Interviewer: A glutamate on one of the target's strands faces an arginine on the binder, opposite charges across the interface, and I want to begin there. The target is the glycine cleavage system transcriptional repressor from Gammaproteobacteria, perhaps one domain of it: MSTTLIISAIAPNRPGMANDIAHLIQEFGTTILESHMTVMSNEFTVIMEVTGPWNALAKLEHQLPMKAHKLGMLTMLKRSDKLAEEPQWTAYRVIISDVKDRGIINQVTSFFAENHVNIEEVNCRTFLAPQSEALNGELKMTVTLDKTQPFDELRSKFEQFCKVSNLKAEITPLKNC
The binder is a 63-residue miniprotein, and it starts as: MREPLPIRLRVSQSDDLEAIMRDIRREQRANPDKVLMVSVRWEGEIDPAHMRRFYALLARPFN

Folding the sequences together gives this model.
Amino acid sequence: MSTTLIISAIAPNRPGMANDIAHLIQEFGTTILESHMTVMSNEFTVIMEVTGPWNALAKLEHQLPMKAHKLGMLTMLKRSDKLAEEPQWTAYRVIISDVKDRGIINQVTSFFAENHVNIEEVNCRTFLAPQSEALNGELKMTVTLDKTQPFDELRSKFEQFCKVSNLKAEITPLKNC
Amino acid sequence: MREPLPIRLRVSQSDDLEAIMRDIRREQRANPDKVLMVSVRWEGEIDPAHMRRFYALLARPFN
Repeated sequence: MSTTLIISAIAPNRPGMANDIAHLIQEFGTTILESHMTVMSNEFTVIMEVTGPWNALAKLEHQLPMKAHKLGMLTMLKRSDKLAEEPQWTAYRVIISDVKDRGIINQVTSFFAENHVNIEEVNCRTFLAPQSEALNGELKMTVTLDKTQPFDELRSKFEQFCKVSNLKAEITPLKNC
Repeated sequence: MREPLPIRLRVSQSDDLEAIMRDIRREQRANPDKVLMVSVRWEGEIDPAHMRRFYALLARPFN
């Protein structure tokens, strides 16, 4: 088991924000394992998983809020224990087409929750067509299975769920990022 | 509200960051109505300079 810091930052968007936060993290002798960056309502947002020597993580945890604030960034940090042996998981892409009912999102997420499948990402796109029907849409998900969960069993359950729910869907392995 | 343009990357020390960035910008140009969302997982040992160069290249405006 190893310790990481989960760090989020938000600030008014400006050129150089991604570089500034990455530089600040590295100044403490820590490194970024993973980052997710986007702009929301003209705010730059990022969440990061950061690791490093115990001393460096401790310094980062104590000093980052003030140093980031001087750059105009609001930050939040949380210690997290990453499994020392990464559980071998496999990722799958789920695509549900021709979605006509917004309740479908809840049904599909409930299906995966009930089957103990982790949902990593959900992206839903809806089309409002004034001339034809109210909603049409597409739901894309990334889900992950622990190696102890047999994919063939899950796929069979998912296919039956989709058949009963009248959903046009597919679930396929996603081993390449 | 604009739709997200998710881009998911696994990046290692040996990757050509300029090529990755050209691909990202090509996707941006093809989807001008969408908001770029970049997710990066760093794989293996990464020189700090290599990692920072990626974020410096990414730090140009998200348009």
Which residues are those two, and what surrounds them?

Designer: The target's Glu121 and the binder's Arg8, which form a salt bridge. Arg8 sits on the binder's first strand. The second strand, around Leu36 to Trp42, pairs through its backbone with the target strand running from Ile32 to Thr38. The binder's second helix lies over target residues such as Asn19, Ala22, His23 and Ile32. Every structure here is computed, and so is every effect on binding: credible, perhaps, but still a forecast. Each trial is compared with the parent, meaning the best design so far.

Interviewer: The first trial is leucine 9 to valine, right beside that arginine. What does the leucine do?

Designer: Leu9 is on the first strand and has no lasting contact with the target in the parent. The predicted effect of the swap is negative, so the parent stays. The model doesn't settle on a reliable placement for the variant, so Val9 has no contacts to interpret. Valine is a little smaller and just as greasy, and the contacts don't explain the loss.

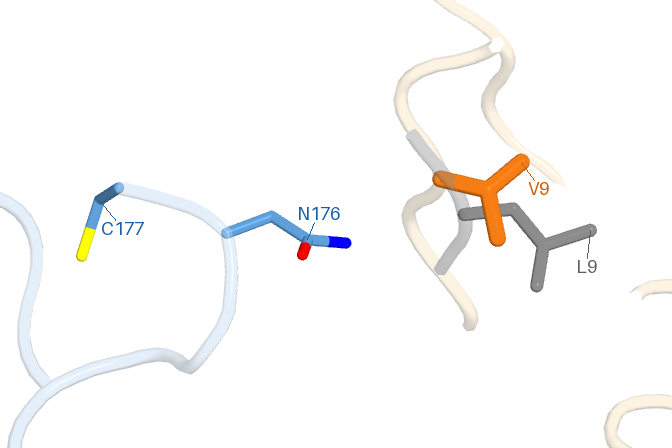
Leucine 9 to valine, with the old side chain in gray, the new one in orange and the target's Asn176 and Cys177 in blue. Throughout, dashed lines are the polar contacts of just the one model drawn; the text counts only contacts that most of the models share.

Interviewer: Next, proline 48 to isoleucine. Where is that?

Designer: Near the start of the second helix. Pro48 uses its backbone, not its side chain, to hydrogen-bond the target's Gln26. For isoleucine the predicted effect is strongly negative, and the parent is unchanged. Again the modelled complex is too uncertain to give contacts. Proline is more rigid than isoleucine, which may matter here, but that is only an inference.

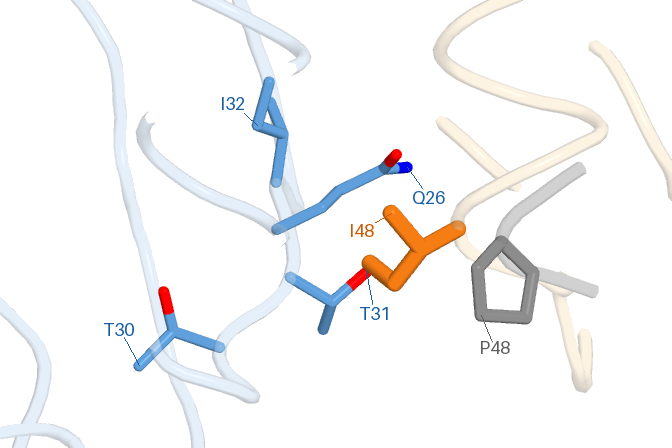
Proline 48 to isoleucine, with the variant laid onto the earlier design's pose and the target's Gln26, Thr30, Thr31 and Ile32 drawn.

Interviewer: And proline 48 to leucine, at the same spot?

Designer: The starting point is the same, a backbone hydrogen bond to Gln26. The outcome matches too: a strongly negative predicted effect, with no trustworthy arrangement to read. The parent stays. Leucine shares isoleucine's flexibility relative to proline, so the same tentative reason fits both.

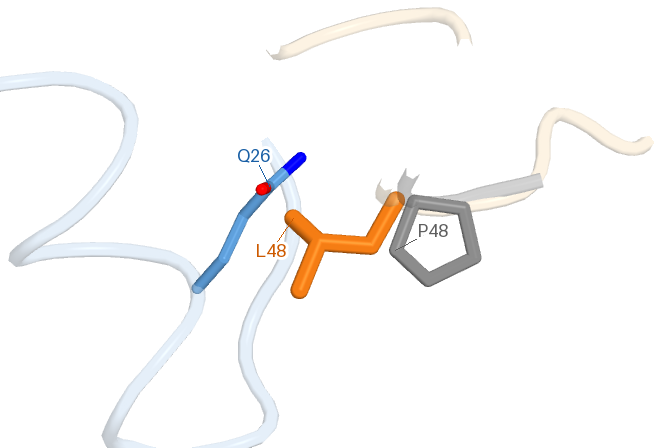
Proline 48 to leucine, with the variant laid onto the earlier design's pose and the target's Gln26 drawn.

Interviewer: Now arginine 60 to proline, toward the far end of that helix. What is the arginine touching?

Designer: Nothing on the target for long. Even so, the predicted effect is strongly positive, and this design becomes the parent. Pro60 makes no lasting contact either, but the binder shifts its pose. Phe62 now rests against the target's Met37 and Thr38, while Glu3 loses Arg125 and Ala59 loses Gly16. The added nonpolar contact from Phe62 may help, though the contacts don't fully account for so large a gain.

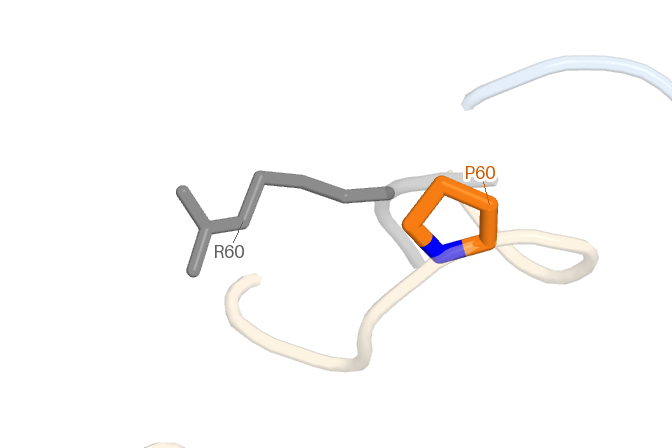
Arginine 60 to proline, with the old binder laid onto the new pose and no target residue close enough to be drawn.

Interviewer: With Pro60 in place, the next trial is arginine 52 to glutamine. What does Arg52 hold?

Designer: It sits mid-helix, lying against the target's His23 and hydrogen-bonding Gln26. The predicted effect is positive, so glutamine is carried forward. Gln52 hydrogen-bonds the side chains of Asn19 and Gln26 as well as the backbone of Asn19 and His23, and it touches Ala22 and His23. Nearby, Met51 gains Gln26 and Ala56 loses Asn19. A likely reason is that a neutral, polar amide suits this polar patch.

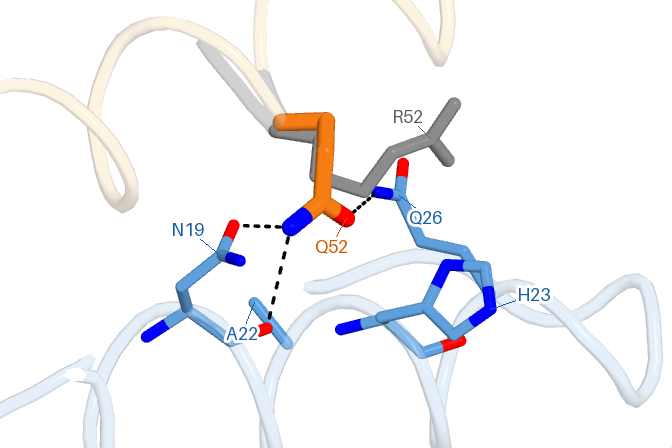
Arginine 52 to glutamine, with the old binder laid onto the new pose and the target's Asn19, Ala22, His23 and Gln26 drawn.

Interviewer: One residue back, methionine 51 to isoleucine. One greasy side chain for another?

Designer: Yes. Met51 lies against the target's Gln26 and Ile32. The predicted effect of the swap is negative, and methionine remains. Ile51 keeps Gln26 but loses Ile32. Elsewhere Val38 and Leu58 gain Met37, and Asn63 hydrogen-bonds the backbone of Gly16, while Gln52 loses Ala22 and Tyr55 loses Ser35. Isoleucine's shorter side chain may be what costs the contact with Ile32.

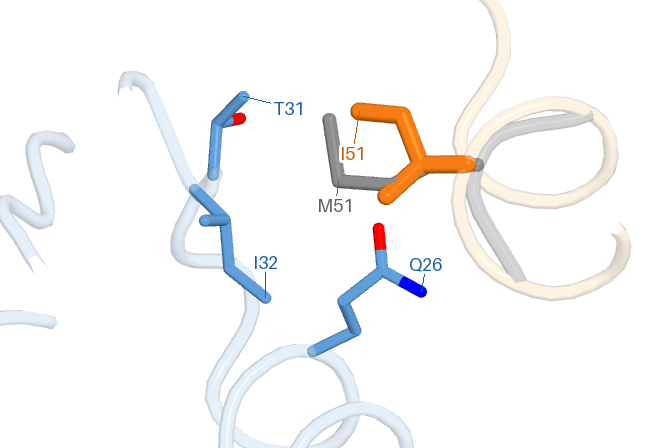
Methionine 51 to isoleucine, with the target's Gln26, Thr31 and Ile32 drawn.

Interviewer: Then glutamate 27 to glutamine, on the other helix. Does the charge matter there?

Designer: Glu27 is on the first helix, with no lasting contact to the target. The predicted effect is neutral, so the parent stands. Gln27 makes no lasting contact either, which fits a position away from the interface.

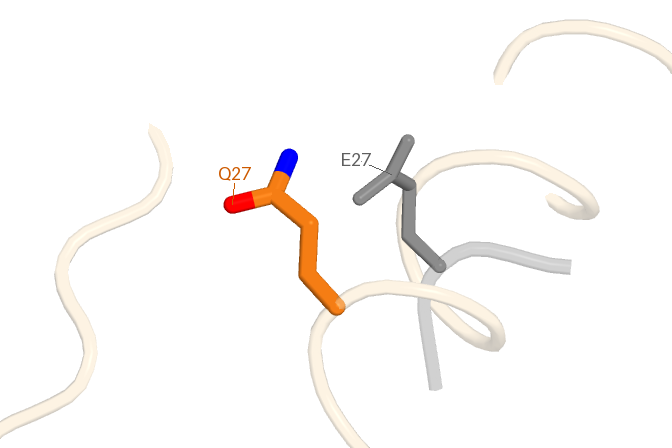
Glutamate 27 to glutamine, with no target residue close enough to be drawn.

Interviewer: Back to the helix that faces the target: methionine 51 to lysine. What is at stake?

Designer: The same nonpolar side chain against Gln26 and Ile32. Here the predicted effect is strongly negative, and the parent keeps its methionine. Lys51 hydrogen-bonds the backbone of Ile32, but the old packing is gone, even as Leu58 gains Met37. The likely cost is a charged group placed where a nonpolar one had been resting.

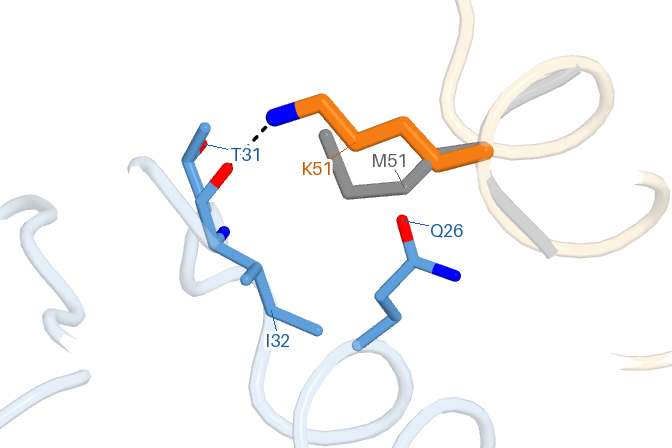
Methionine 51 to lysine, with the old binder laid onto the new pose and the target's Gln26, Thr31 and Ile32 drawn.

Interviewer: Tyrosine 55 to histidine swaps one ring for another. What does the tyrosine reach?

Designer: A good deal. From the second helix, Tyr55 lies against the target's Ala22, Ile32, Ser35 and Met37, and it hydrogen-bonds Ser35. The predicted effect is strongly negative, so tyrosine stays. The variant's placement is too uncertain to show what His55 would touch. Histidine is smaller and more polar, which probably suits this largely nonpolar pocket less well.

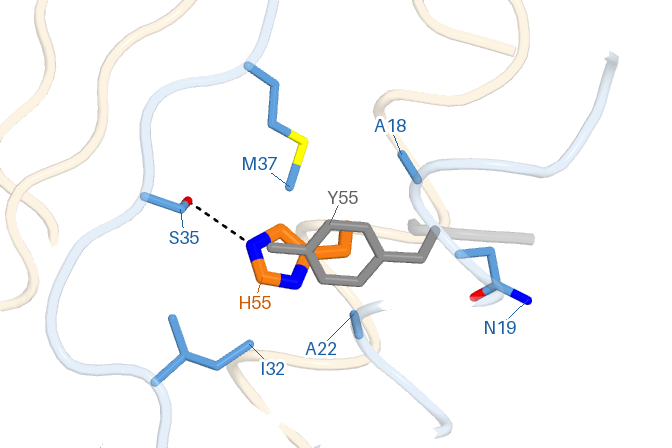
Tyrosine 55 to histidine, with the target's Ala18, Asn19, Ala22, Ile32, Ser35 and Met37 drawn.

Interviewer: Now the salt bridge we opened with: arginine 8 to tyrosine. Can an aromatic ring stand in?

Designer: Arg8 pairs with Glu121 in the parent. The predicted effect of the swap is negative, and arginine remains. Tyr8 still hydrogen-bonds Glu121 and lies against it. At the far end of the helix, Pro61 loses both Asn13 and Val39, while Phe62 picks up a backbone hydrogen bond to Asn13, Asn63 touches Pro15 and Leu58 touches Met37. The simplest inference is that tyrosine lacks the positive charge to answer the glutamate.

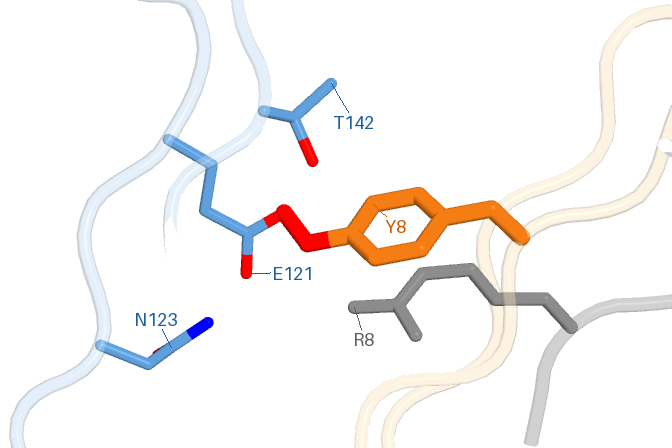
Arginine 8 to tyrosine, with the target's Glu121, Asn123 and Thr142 drawn.

Interviewer: There is another arginine on the second strand. What about arginine 41 to isoleucine?

Designer: Arg41 forms a salt bridge with the target's Glu34. The predicted effect is strongly negative, so the parent holds. Ile41 merely rests against Glu34. Losing the opposite charge is the likely reason.

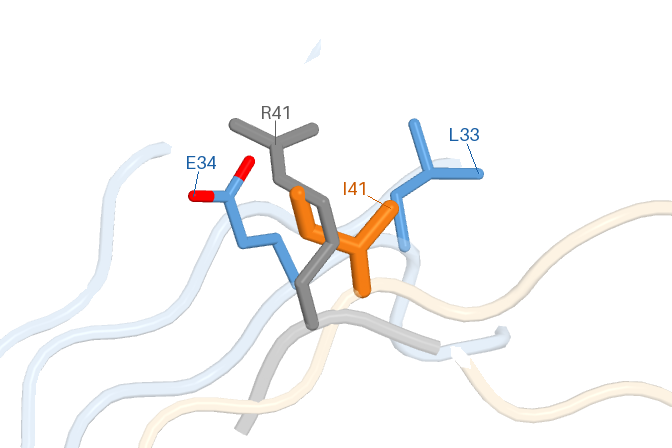
Arginine 41 to isoleucine, with the target's Leu33 and Glu34 drawn.

Interviewer: And arginine 41 to tyrosine, which at least has some polarity?

Designer: It gives up the same salt bridge to Glu34. This predicted effect is strongly negative too, and arginine stays. The model offers no dependable contacts for Tyr41, but tyrosine also lacks the positive charge, so the explanation used for isoleucine still fits.

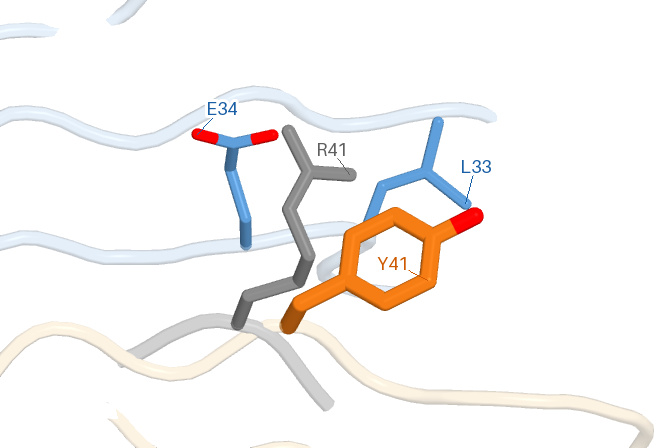
Arginine 41 to tyrosine, with the target's Leu33 and Glu34 drawn.

Interviewer: Proline 61 to leucine comes next, just after Pro60. What does Pro61 contribute?

Designer: Its backbone hydrogen-bonds the target's Asn13, and its side chain touches Val39. The predicted effect is positive, and leucine enters the parent. Leu61 itself has no lasting contact. Phe62 takes over the backbone hydrogen bond to Asn13, Ala59 touches Gly16 and Val38 touches Met37, while Gln52 loses Ala22. The contacts rearrange without clearly explaining the gain.

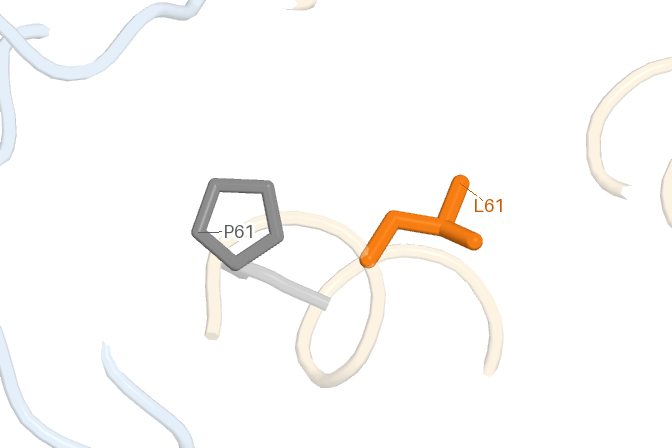
Proline 61 to leucine, with the old binder laid onto the new pose and no target residue close enough to be drawn.

Interviewer: Then position 52 again, this time glutamine 52 to histidine. What could change?

Designer: Gln52 hydrogen-bonds Asn19 and Gln26, plus the backbone of Asn19 and His23, and lies against His23. The predicted effect is negative, so glutamine stays. His52 keeps only the packing on His23. Pro48 regains its backbone hydrogen bond to Gln26 and Ala59 touches Ala18, while Val38 loses Met37. Histidine's ring seems a poorer match than the amide for these polar partners.

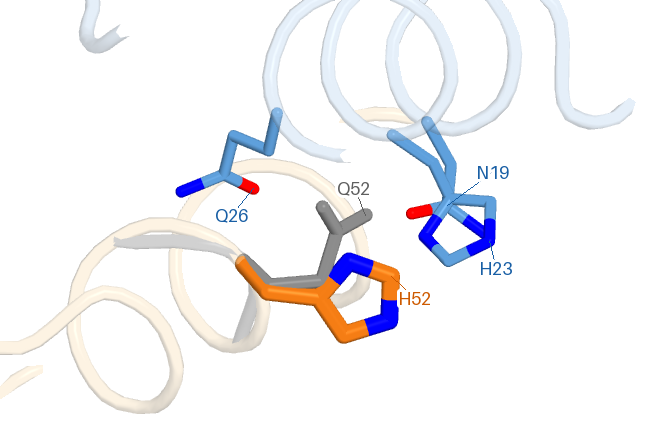
Glutamine 52 to histidine, with the old binder laid onto the new pose and the target's Asn19, His23 and Gln26 drawn.

Interviewer: This trial pairs two swaps, methionine 1 to serine and alanine 59 to serine. What do the old residues do?

Designer: Met1, in the leading loop, has no lasting contact. Ala59, late in the second helix, touches Gly16. Together the swaps have a positive predicted effect, and both join the parent. Ser1 still touches nothing for long. Ser59 hydrogen-bonds the backbone of Gly16, Met17 and Ala18, and lies against Gly16, Ala18 and Asn19. Arg41 also gains a salt bridge with Glu86, and Val38 loses Met37. Serine's small polar group may suit that exposed backbone, but no trial separates the pair, so the credit stays shared.

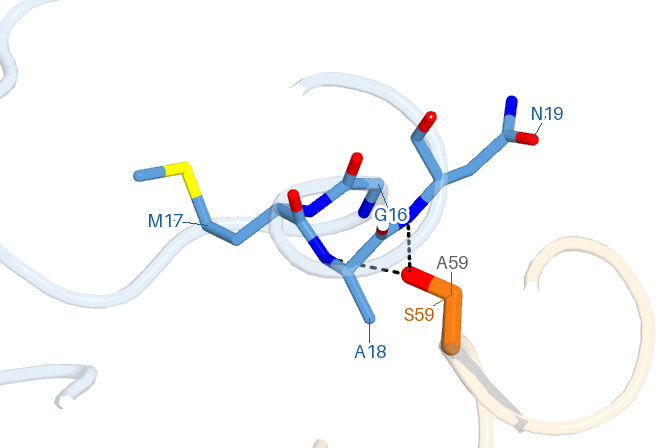
The alanine 59 to serine swap, with the old binder laid onto the new pose and the target's Gly16, Met17, Ala18 and Asn19 drawn.

Interviewer: Tyrosine 55 returns, now as tyrosine 55 to tryptophan. Is a bigger ring any different?

Designer: Tyr55 still lies against Ala22, Ile32, Ser35 and Met37 and hydrogen-bonds Ser35. The predicted effect is strongly negative, and the parent is kept. Trp55 retains that packing and adds Ala18, but loses the hydrogen bond. Around it, Arg41 loses Glu86, Trp42 trades its packing on Ile32 for a hydrogen bond to that residue's backbone, and Met51 loses Gln26. Val35 gains Val39 and Val38 gains Met37. Tryptophan's extra bulk probably disturbs its neighbors.

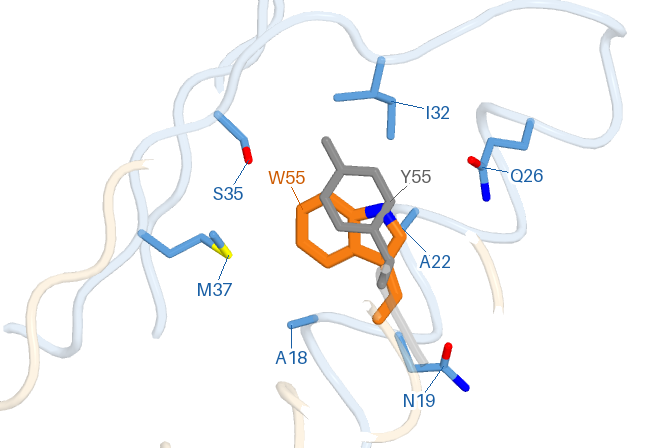
Tyrosine 55 to tryptophan, with the target's Ala18, Asn19, Ala22, Gln26, Ile32, Ser35 and Met37 drawn.

Interviewer: And glutamate 3 to leucine, out in the leading loop?

Designer: Glu3 has only a fleeting brush with the target's Asn123. The predicted effect is neutral, so the parent stays as it is. Leu3 makes no lasting contact, and with so little to lose, a flat result is unsurprising.

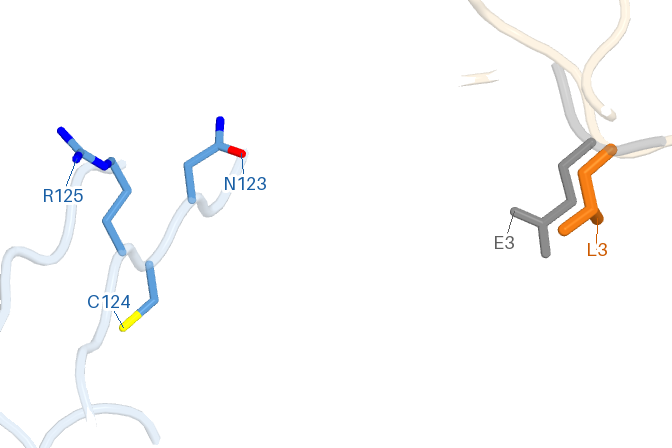
Glutamate 3 to leucine, with the target's Asn123, Cys124 and Arg125 drawn.

Interviewer: Where does that leave the best design?

Designer: It is the parent carrying Ser1, Gln52, Ser59, Pro60 and Leu61, with a predicted effect strongly positive against the start. Its full sequence is: SREPLPIRLRVSQSDDLEAIMRDIRREQRANPDKVLMVSVRWEGEIDPAHMQRFYALLSPLFN

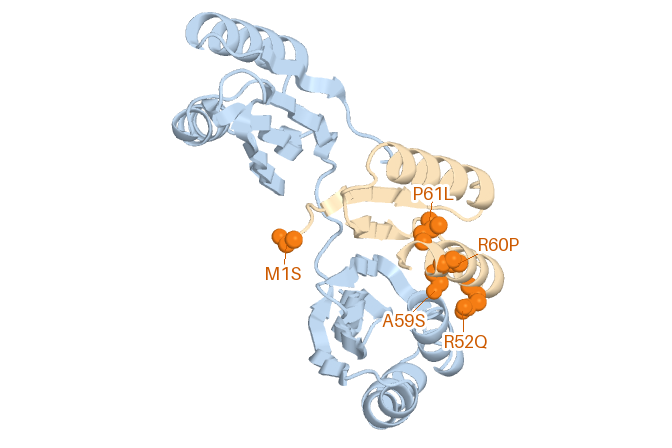
The whole final complex, with the target in pale blue, the binder in pale orange and the side chains that differ from the start as orange spheres.

Interviewer: So what does this target want from a binder?

Designer: The predictions favor positive charge opposite the target's acids: Arg8 for Glu121, and Arg41 for Glu34 and, in the final model, Glu86. Neutral replacements at both positions lose ground. On the helix, they favor a flexible nonpolar side chain at 51, since isoleucine does worse and lysine far worse. At 55 they favor tyrosine, which combines a ring with a hydroxyl group; neither histidine nor tryptophan replaces it. Glutamine is the best of the residues tried at 52, where the target offers polar partners.

Near the helix's end, Ser59 makes promising contacts with the target's backbone, though its benefit isn't separated from that of Ser1. Pro60 and Leu61 each help in their own trial without touching the target steadily, so their value shows only in the prediction, not in direct contacts. Phe62 supplies nonpolar contact with Met37, Thr38, Val39 and Phe44. Pro48 and Leu9 are best left alone, for reasons the contacts don't settle, while positions 3 and 27 tolerate the swaps tried. The changes to avoid are losing charge opposite the glutamates, burying a charge at 51 and resizing the ring at 55.